# Designing a nanobody against an ABM domain-containing protein

The target, an ABM domain-containing protein from Gammaproteobacteria: MIIVKGSFPIKEDEQPDALALVQALASASRGERGCLAYEVYLQADAPRVIMVWQQWSNLDALEIHFGSEHVGAFLDAIPDMIDGDVTSARFDVSSMDGDPIVEEVGEIVPMVLADNIILH

The starting nanobody, numbered sequentially along its chain: DVQLVESGGGLVQPGGSLRLSCAASGDISNIDIMGWYRQAPGKQRELVATISSDLNTLYADSVKGRFTISRDNAKNTVYLQMNSLRPEDTAVYYCNARDTSNLVLPRSYWGQGTLVTVSS

In silico complex, binder last:
Amino acid sequence: MIIVKGSFPIKEDEQPDALALVQALASASRGERGCLAYEVYLQADAPRVIMVWQQWSNLDALEIHFGSEHVGAFLDAIPDMIDGDVTSARFDVSSMDGDPIVEEVGEIVPMVLADNIILH
Amino acid sequence: DVQLVESGGGLVQPGGSLRLSCAASGDISNIDIMGWYRQAPGKQRELVATISSDLNTLYADSVKGRFTISRDNAKNTVYLQMNSLRPEDTAVYYCNARDTSNLVLPRSYWGQGTLVTVSS
């Protein structure tokens, strides 16, 4: 599973229009195969900063997402609204079975490991 | 900017083969993913195949076993070998190159397209 976090600092007079664009992107992205979540947040102390939290089943799903029409439309519209550095981070999650170990008889329970998490 | 130069399209009979080529030039230091998309008249552009700089490949289900993507990193060139062509493969084929250094603002570059016609 892949988690992608993004942060969009928006020009103050563009914030409502930018939020609408990000919400449209999120809505369309939730319809994609392999999109497990696409959530939109405002930073509480700086609501001109729009944040996204994405969960993808695998790298292939994320690559297909990059080539989608709704991503293309977003990338055409958003650049003039940005005021500051857009940041992103990828988290590679290889073992996220949050369940407690259920039983030890007849079945191997996957271990959850958080190694190889990369922040950029 | 990044420039993509495509070649290899044309008219071919069903069961025939074509090889598409796409050479990338310009500011290519951050390009990781290259690939092919196609658009038939009246349809959405769809993924055909992608290849990373590490030579990891992804294929659309409709082309698996018939199409092979390859890449020459020294020449910054991607190839699509299309075998066992069918009338439904008729489309304009677009080369794509993608900078994924920012995961929420991926930048895509597109070629002009090359027409592939499969007709008896």
């Amino acid at each position: 599973m892949i988690i992608v976090k993004g942060s969009f600092p928006i020009k103050e007079d563009e914030q409502p229009d930018a939020l609408a664009l990000v919400q449209a992107l999120a809505s369309a992205s939730r319809g994609e195969r392999g999109c497990l979540a696409y959530e939109v947040y405002l930073q509480a102390d700086a609501p001109r900063v729009i944040m996204v939290w994405q969960q993808w089943s695998n790298l292939d799903a994320l690559e297909i997402h990059f080539g989608s029409e709704h991503v293309g439309a977003f990338l055409d519209a958003i650049p003039d609204m940005i005021d500051g550095d857009v940041t992103s981070a990828r988290f590679d999650v290889s073992s996220m079975d949050g369940d407690p170990i259920v039983e030890e008889v007849g079945e191997i329970v996957p271990m959850v490991l958080a190694d190889n998490i990369i922040l950029h | 900017d990044v420039q993509l130069v495509e070649s290899g399209g044309g008219l071919v009979q069903p069961g025939g083969s074509l090889r598409l080529s796409c050479a990338a030039s310009g500011d290519i230091s951050n390009i990781d993913i290259m690939g092919w998309y196609r658009q038939a008249p009246g349809k959405q552009r769809e993924l055909v195949a992608t290849i990373s700089s590490d030579l990891n490949t992804l294929y659309a289900d409709s082309v698996k076993g018939r199409f092979t993507i390859s890449r020459d990193n020294a020449k910054n060139t991607v190839y699509l070998q299309m075998n066992s062509l069918r009338p439904e493969d008729t489309a304009v084929y677009y080369c794509n190159a993608r900078d994924t250094s920012n995961l929420v603002l991926p930048r895509s570059y597109w070629g002009q397209g090359t027409l592939v016609t499969v007709s008896s």

Nothing here is measured; every structure and every effect on binding is a computed prediction.

## Round 1: P to A at position 106

Q: Is the variant with P to A at position 106, in CDR3, predicted to be the better binder?

A: No, it is predicted to be far worse, and the starting design remains the current lead. The proline rests against the target's helical residues F66 and L75, whereas the alanine variant has no reliable binding position. A methyl group is probably too small to cover this hydrophobic pair.

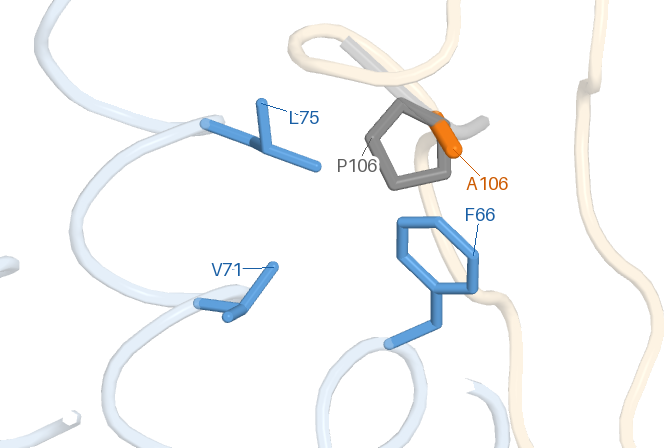
P to A at position 106 near target F66, V71 and L75, with the old side chain gray, the new one orange and target residues blue. Each close-up shows one of several predicted models, with close polar atoms joined by dashes; the text follows the consensus of the predictions, so the two can differ.

## Round 2: S to Q at position 108

Q: Is binding predicted to improve with S to Q at position 108, in CDR3?

A: Yes, and this variant becomes the current lead. Serine makes no lasting contact, but the longer glutamine lies against target L75 and hydrogen-bonds to target D76, which plausibly explains the gain. Elsewhere, binder I33 moves from target E63 to F66 and G67, binder L58 leaves target D60 and I64, and binder D32 nears the like-charged target E63.

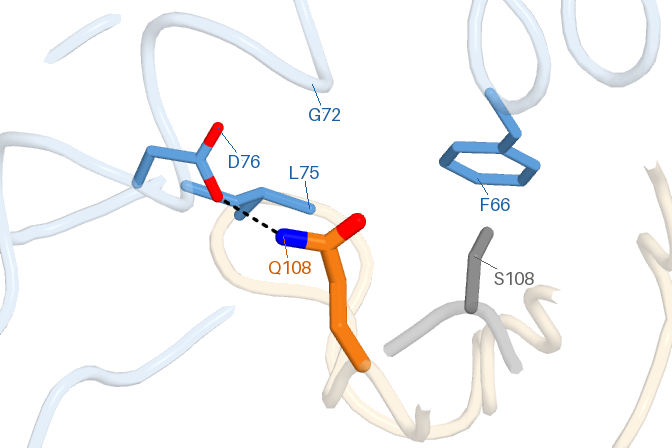
S to Q at position 108, with target F66, G72, L75 and D76.

## Round 3: S to I at position 52

Q: Relative to the current lead, would S to I at position 52, in CDR2, be expected to raise or lower binding?

A: Lower it, most likely, so serine stays. Its hydroxyl hydrogen-bonds to target E63. Isoleucine touches target E63 and I64 but cannot make that bond, a loss that seems to outweigh the added contact and the easing of nearby like-charge pairings.

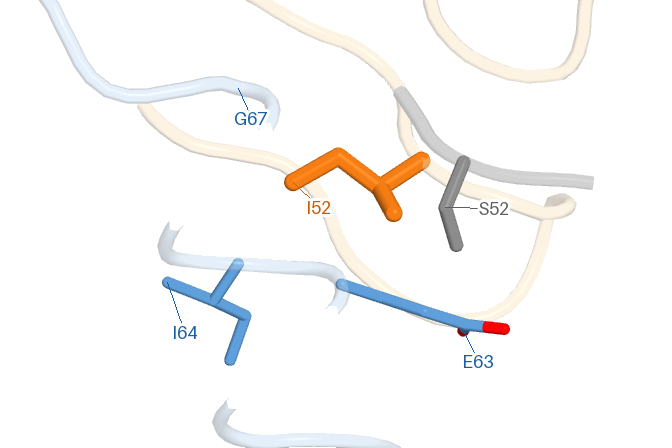
S to I at position 52, with target E63, I64 and G67.

## Round 4: S to A at position 52

Q: How would you describe the predicted impact of S to A at position 52?

A: Strongly negative, and the current lead stands. Removing the hydroxyl costs both the hydrogen bond and the packing with target E63. The binder shifts, and its I33 leaves target F66 and G67. A new salt bridge from binder R98 to target E63 does not compensate.

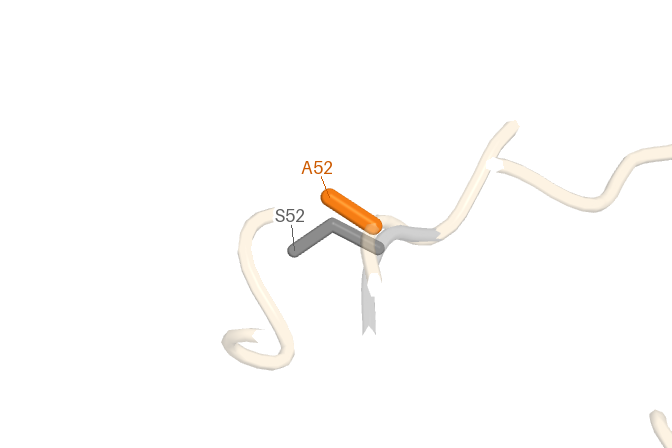
S to A at position 52, with the old binder overlaid on the new pose and no target residue near enough to draw.

## Round 5: S to E at position 52

Q: Is S to E at position 52 tolerated without loss of predicted affinity?

A: No, much of it is lost, and serine is kept. Glutamate only grazes target L59, and the binder again shifts. Replacing a hydrogen-bond donor with a negative charge probably turns attraction to target E63 into repulsion.

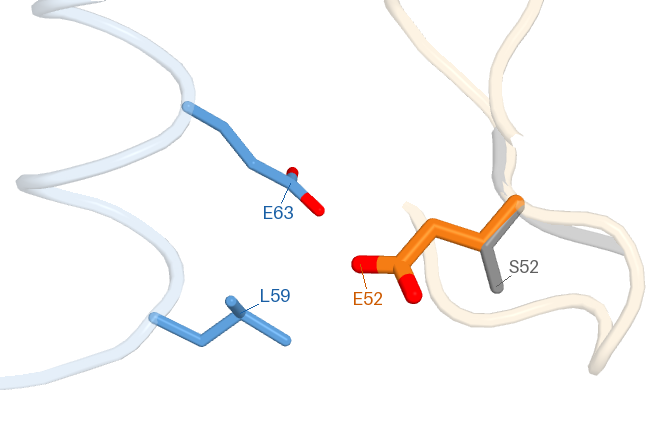
S to E at position 52, with target L59 and E63 and the old binder overlaid on the new pose.

## Round 6: T to G at position 50

Q: Is the variant with T to G at position 50, in CDR2, predicted to bind better than the current lead?

A: No, far worse, and it is dropped. Threonine sits against target G67, while the glycine variant finds no dependable pose. Target G67 has no side chain, so the binder probably has to supply the bulk for a close fit.

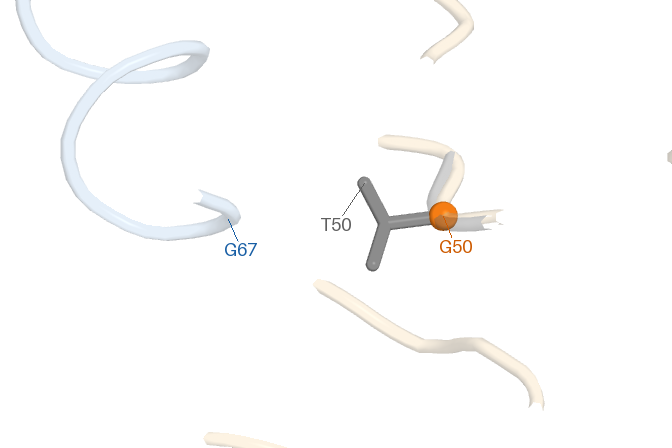
T to G at position 50, with target G67 and the variant overlaid on the earlier design's pose.

## Round 7: L to H at position 103

Q: Does the binder have higher predicted affinity with L to H at position 103, in CDR3?

A: No, about the same, so leucine stays. Leucine contacts target V4, F66, S88, A89 and R90, and its backbone hydrogen-bonds to S88. Histidine gives up V4 and F66 but keeps the rest, suggesting that a polar ring can serve if it lies along this target strand.

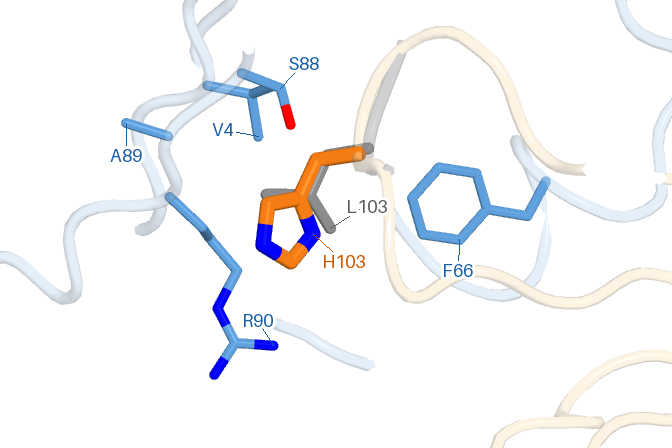
L to H at position 103, with target V4, F66, S88, A89 and R90.

## Round 8: N to G at position 56

Q: Would N to G at position 56, in CDR2, be expected to raise or lower binding?

A: Lower it sharply, most likely, and the current lead is unchanged. Asparagine touches and hydrogen-bonds to target D60. Glycine makes no lasting contact, and the binder shifts, so the amide seems to help hold CDR2 on this acidic helix.

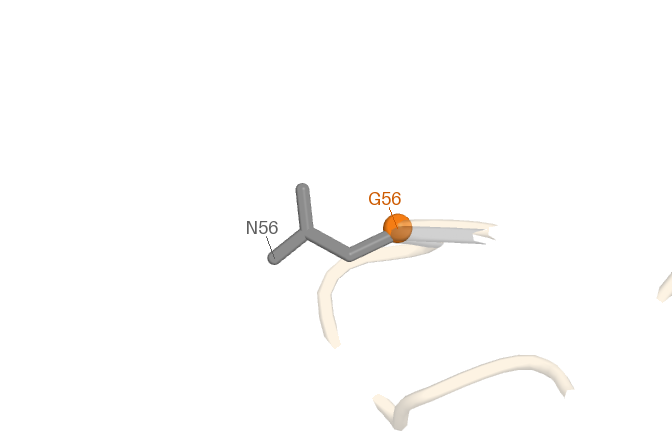
N to G at position 56, with the old binder overlaid on the new pose and no target residue near enough to draw.

## Round 9: Q to V at position 108

Q: What is the predicted impact of Q to V at position 108?

A: Strongly negative, so glutamine stays. Valine only brushes target L75, the hydrogen bond to target D76 disappears, and the pose moves. Like the original serine, valine appears too short to do what glutamine does here.

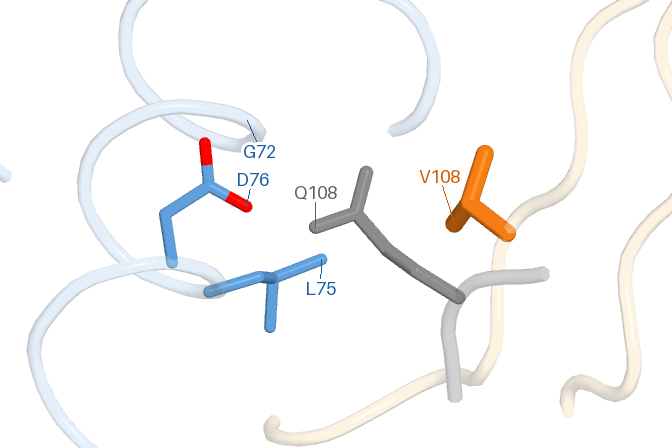
Q to V at position 108, with target G72, L75 and D76.

## Round 10: L to V at position 58

Q: Is L to V at position 58, in CDR2, tolerated without loss of predicted affinity?

A: Yes, and predicted affinity even improves, making this the current lead. Leucine only skims target G67 and S68, whereas the compact valine settles against target I64 and G67. That closer fit seems to outweigh the loss of hydrogen bonds from binder L47 to target E69 and from binder R98 to target S68.

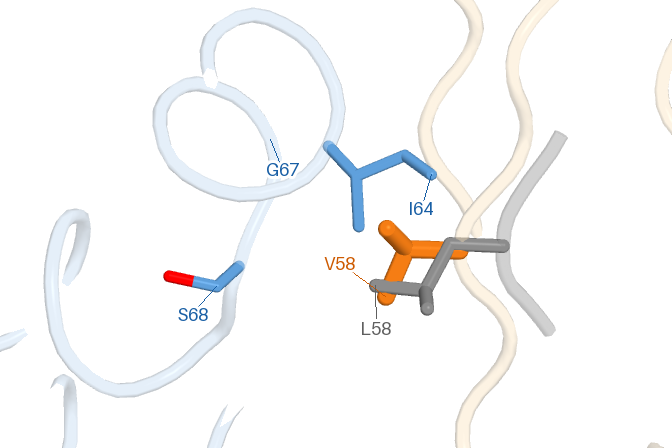
L to V at position 58, with target I64, G67 and S68.

## Round 11: S to T at position 53

Q: Is the variant with S to T at position 53, in CDR2, predicted to be the better binder?

A: No, it is predicted to be comparable, and serine is retained. Serine hardly reaches target E63 and threonine makes no consistent contact, so this position probably contributes little.

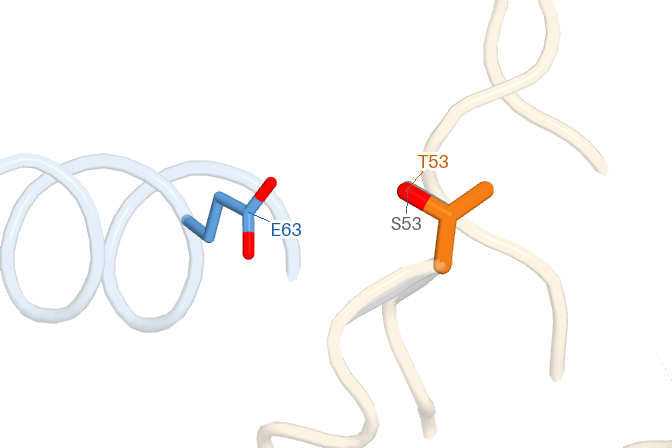
S to T at position 53, with target E63.

## Round 12: P to L at position 106

Q: Is the target predicted to be bound better with P to L at position 106?

A: Yes, and the variant becomes the current lead. Leucine meets the same partners as proline, target F66 and L75, so those contacts alone do not explain the gain. It may cover them more fully or let the loop relax. Binder I33 also regains target G67, and binder R98 recovers its hydrogen bond to the backbone of target S68.

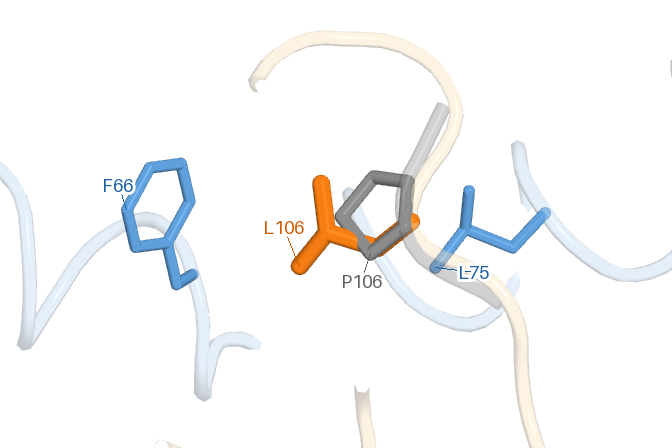
P to L at position 106, with target F66 and L75.

## Round 13: V to Q at position 58

Q: Would V to Q at position 58 be expected to raise or lower binding?

A: Lower it, most likely, so valine stays. Glutamine still touches target I64 and adds a hydrogen bond to its backbone, but loses valine's contact with target G67. With leucine also behind valine, this spot seems to prefer a short nonpolar side chain.

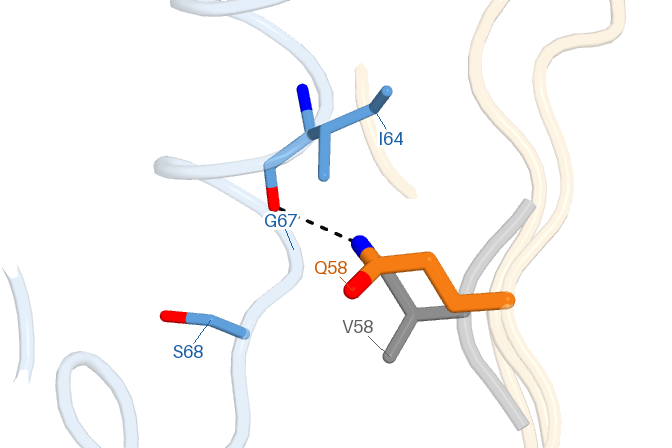
V to Q at position 58, with target I64, G67 and S68.

## Round 14: L to V at position 103

Q: How would you describe the predicted impact of L to V at position 103?

A: Strongly negative, and leucine is kept. Valine retains target V4 and F66 and the backbone hydrogen bond to S88, but no longer lies against S88, A89 and R90, and the binder shifts. Histidine makes the opposite trade at no evident cost, so reaching along that strand appears to matter more.

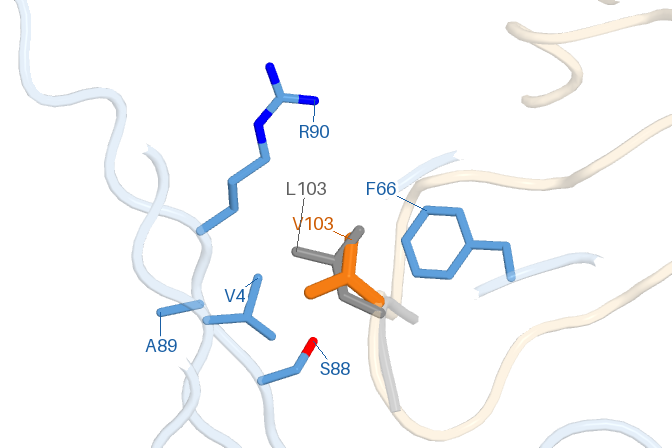
L to V at position 103, with target V4, F66, S88, A89 and R90.

## Round 15: N to H at position 56

Q: Is N to H at position 56 tolerated without loss of predicted affinity?

A: No, predicted affinity falls, and asparagine stays. In the current lead it hydrogen-bonds to both target D60 and E63 and touches D60 and I64. Histidine keeps all but the E63 bond, while binder V58 loses target I64. The ring probably fits less neatly than the amide.

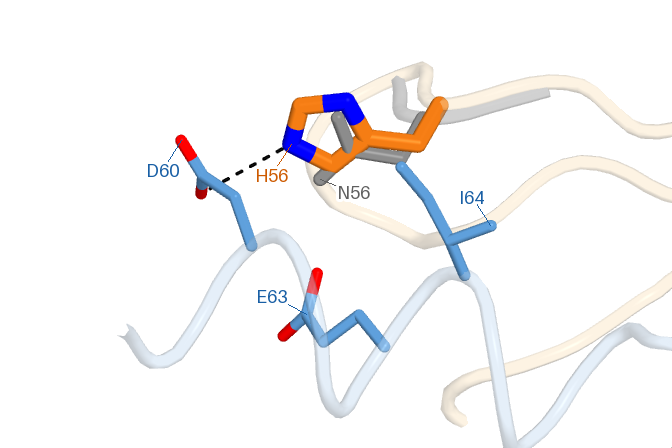
N to H at position 56, with target D60, E63 and I64.

## Round 16: N to R at position 56

Q: Is the variant with N to R at position 56 predicted to be the better binder?

A: No, it is predicted to be far worse and is set aside. Arginine forms salt bridges with target D60 and E63 but loses target I64. Binder T50 also comes off target G67, and binder S52 no longer nestles against target E63. The charge suits the site, but the long side chain probably displaces its neighbours.

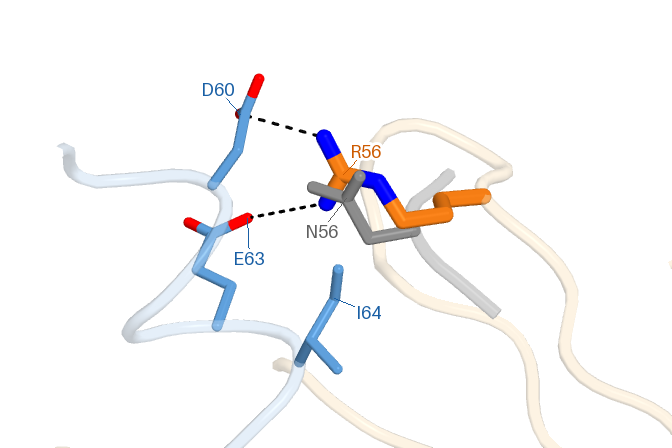
N to R at position 56, with target D60, E63 and I64.

## Round 17: N to Y at position 56

Q: Is binding predicted to improve with N to Y at position 56?

A: No, it is far worse, and the current lead stands. Tyrosine touches target D60 and I64 and hydrogen-bonds to D60, but drops the bond to E63. Binder V58 loses both target I64 and G67, which suggests that the large ring crowds it out.

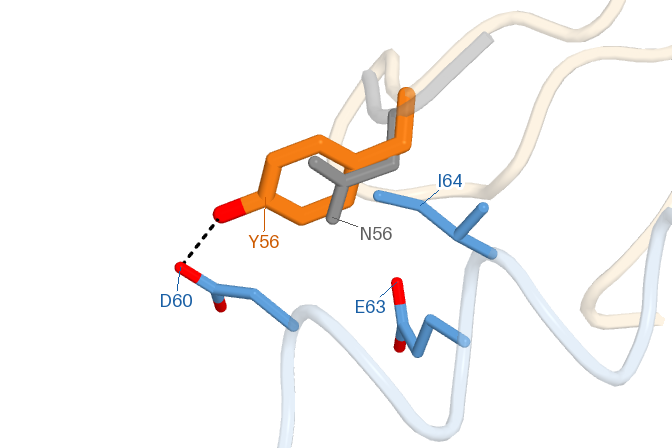
N to Y at position 56, with target D60, E63 and I64.

## Round 18: L to A at position 106

Q: Would L to A at position 106 be expected to raise or lower binding?

A: Lower it greatly, most likely, so leucine stays. Leucine covers target F66 and L75, whereas alanine again leaves the binder without a reliable pose. Since proline and leucine both support one, nonpolar bulk seems to matter more than proline's rigidity.

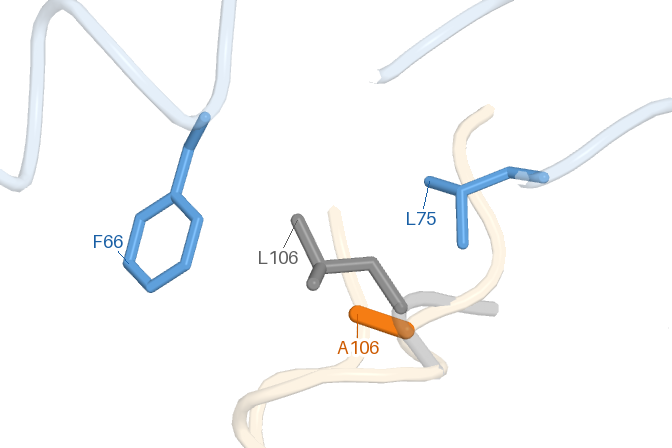
L to A at position 106, with target F66 and L75.

## The final design

The best design carries S to Q at position 108, L to V at position 58 and P to L at position 106. It has a confidently modelled interface and is predicted to bind far better than the starting nanobody.

Its sequence: DVQLVESGGGLVQPGGSLRLSCAASGDISNIDIMGWYRQAPGKQRELVATISSDLNTVYADSVKGRFTISRDNAKNTVYLQMNSLRPEDTAVYYCNARDTSNLVLLRQYWGQGTLVTVSS

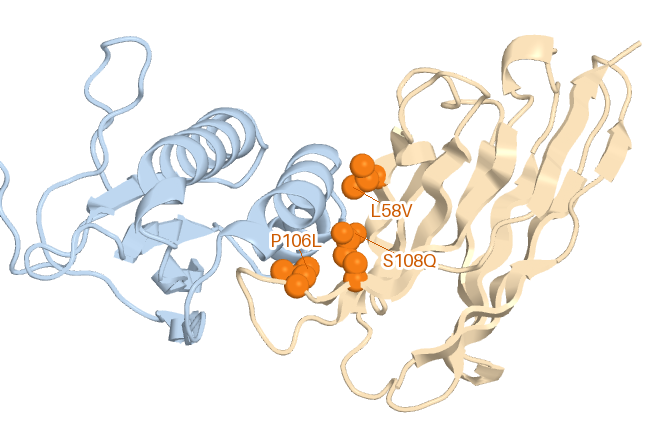
The whole final complex, with the target pale blue, the binder pale orange and the side chains that differ from the start as orange spheres.

## What this target wants from a binder

In CDR3, the predictions favor a sizeable nonpolar side chain at position 106 over target F66 and L75, with leucine the best tried. They favor glutamine at 108 to reach target D76, and leucine or histidine at 103 to lie along target S88 to R90. Binder N102, V104 and L105 also contact the target, but their preferences are untested.

In CDR2, the predictions favor small hydrogen-bond donors facing target D60 and E63, namely serine at 52 and asparagine at 56. Beside them, threonine at 50 and valine at 58 fit closely against target G67, with the valine also meeting target I64.

They disfavor alanine at 106, glycine at 50 or 56, valine at 103 or 108, longer side chains at 58, and a nonpolar or acidic residue at 52. They also disfavor bulky residues at 56, even one that forms salt bridges.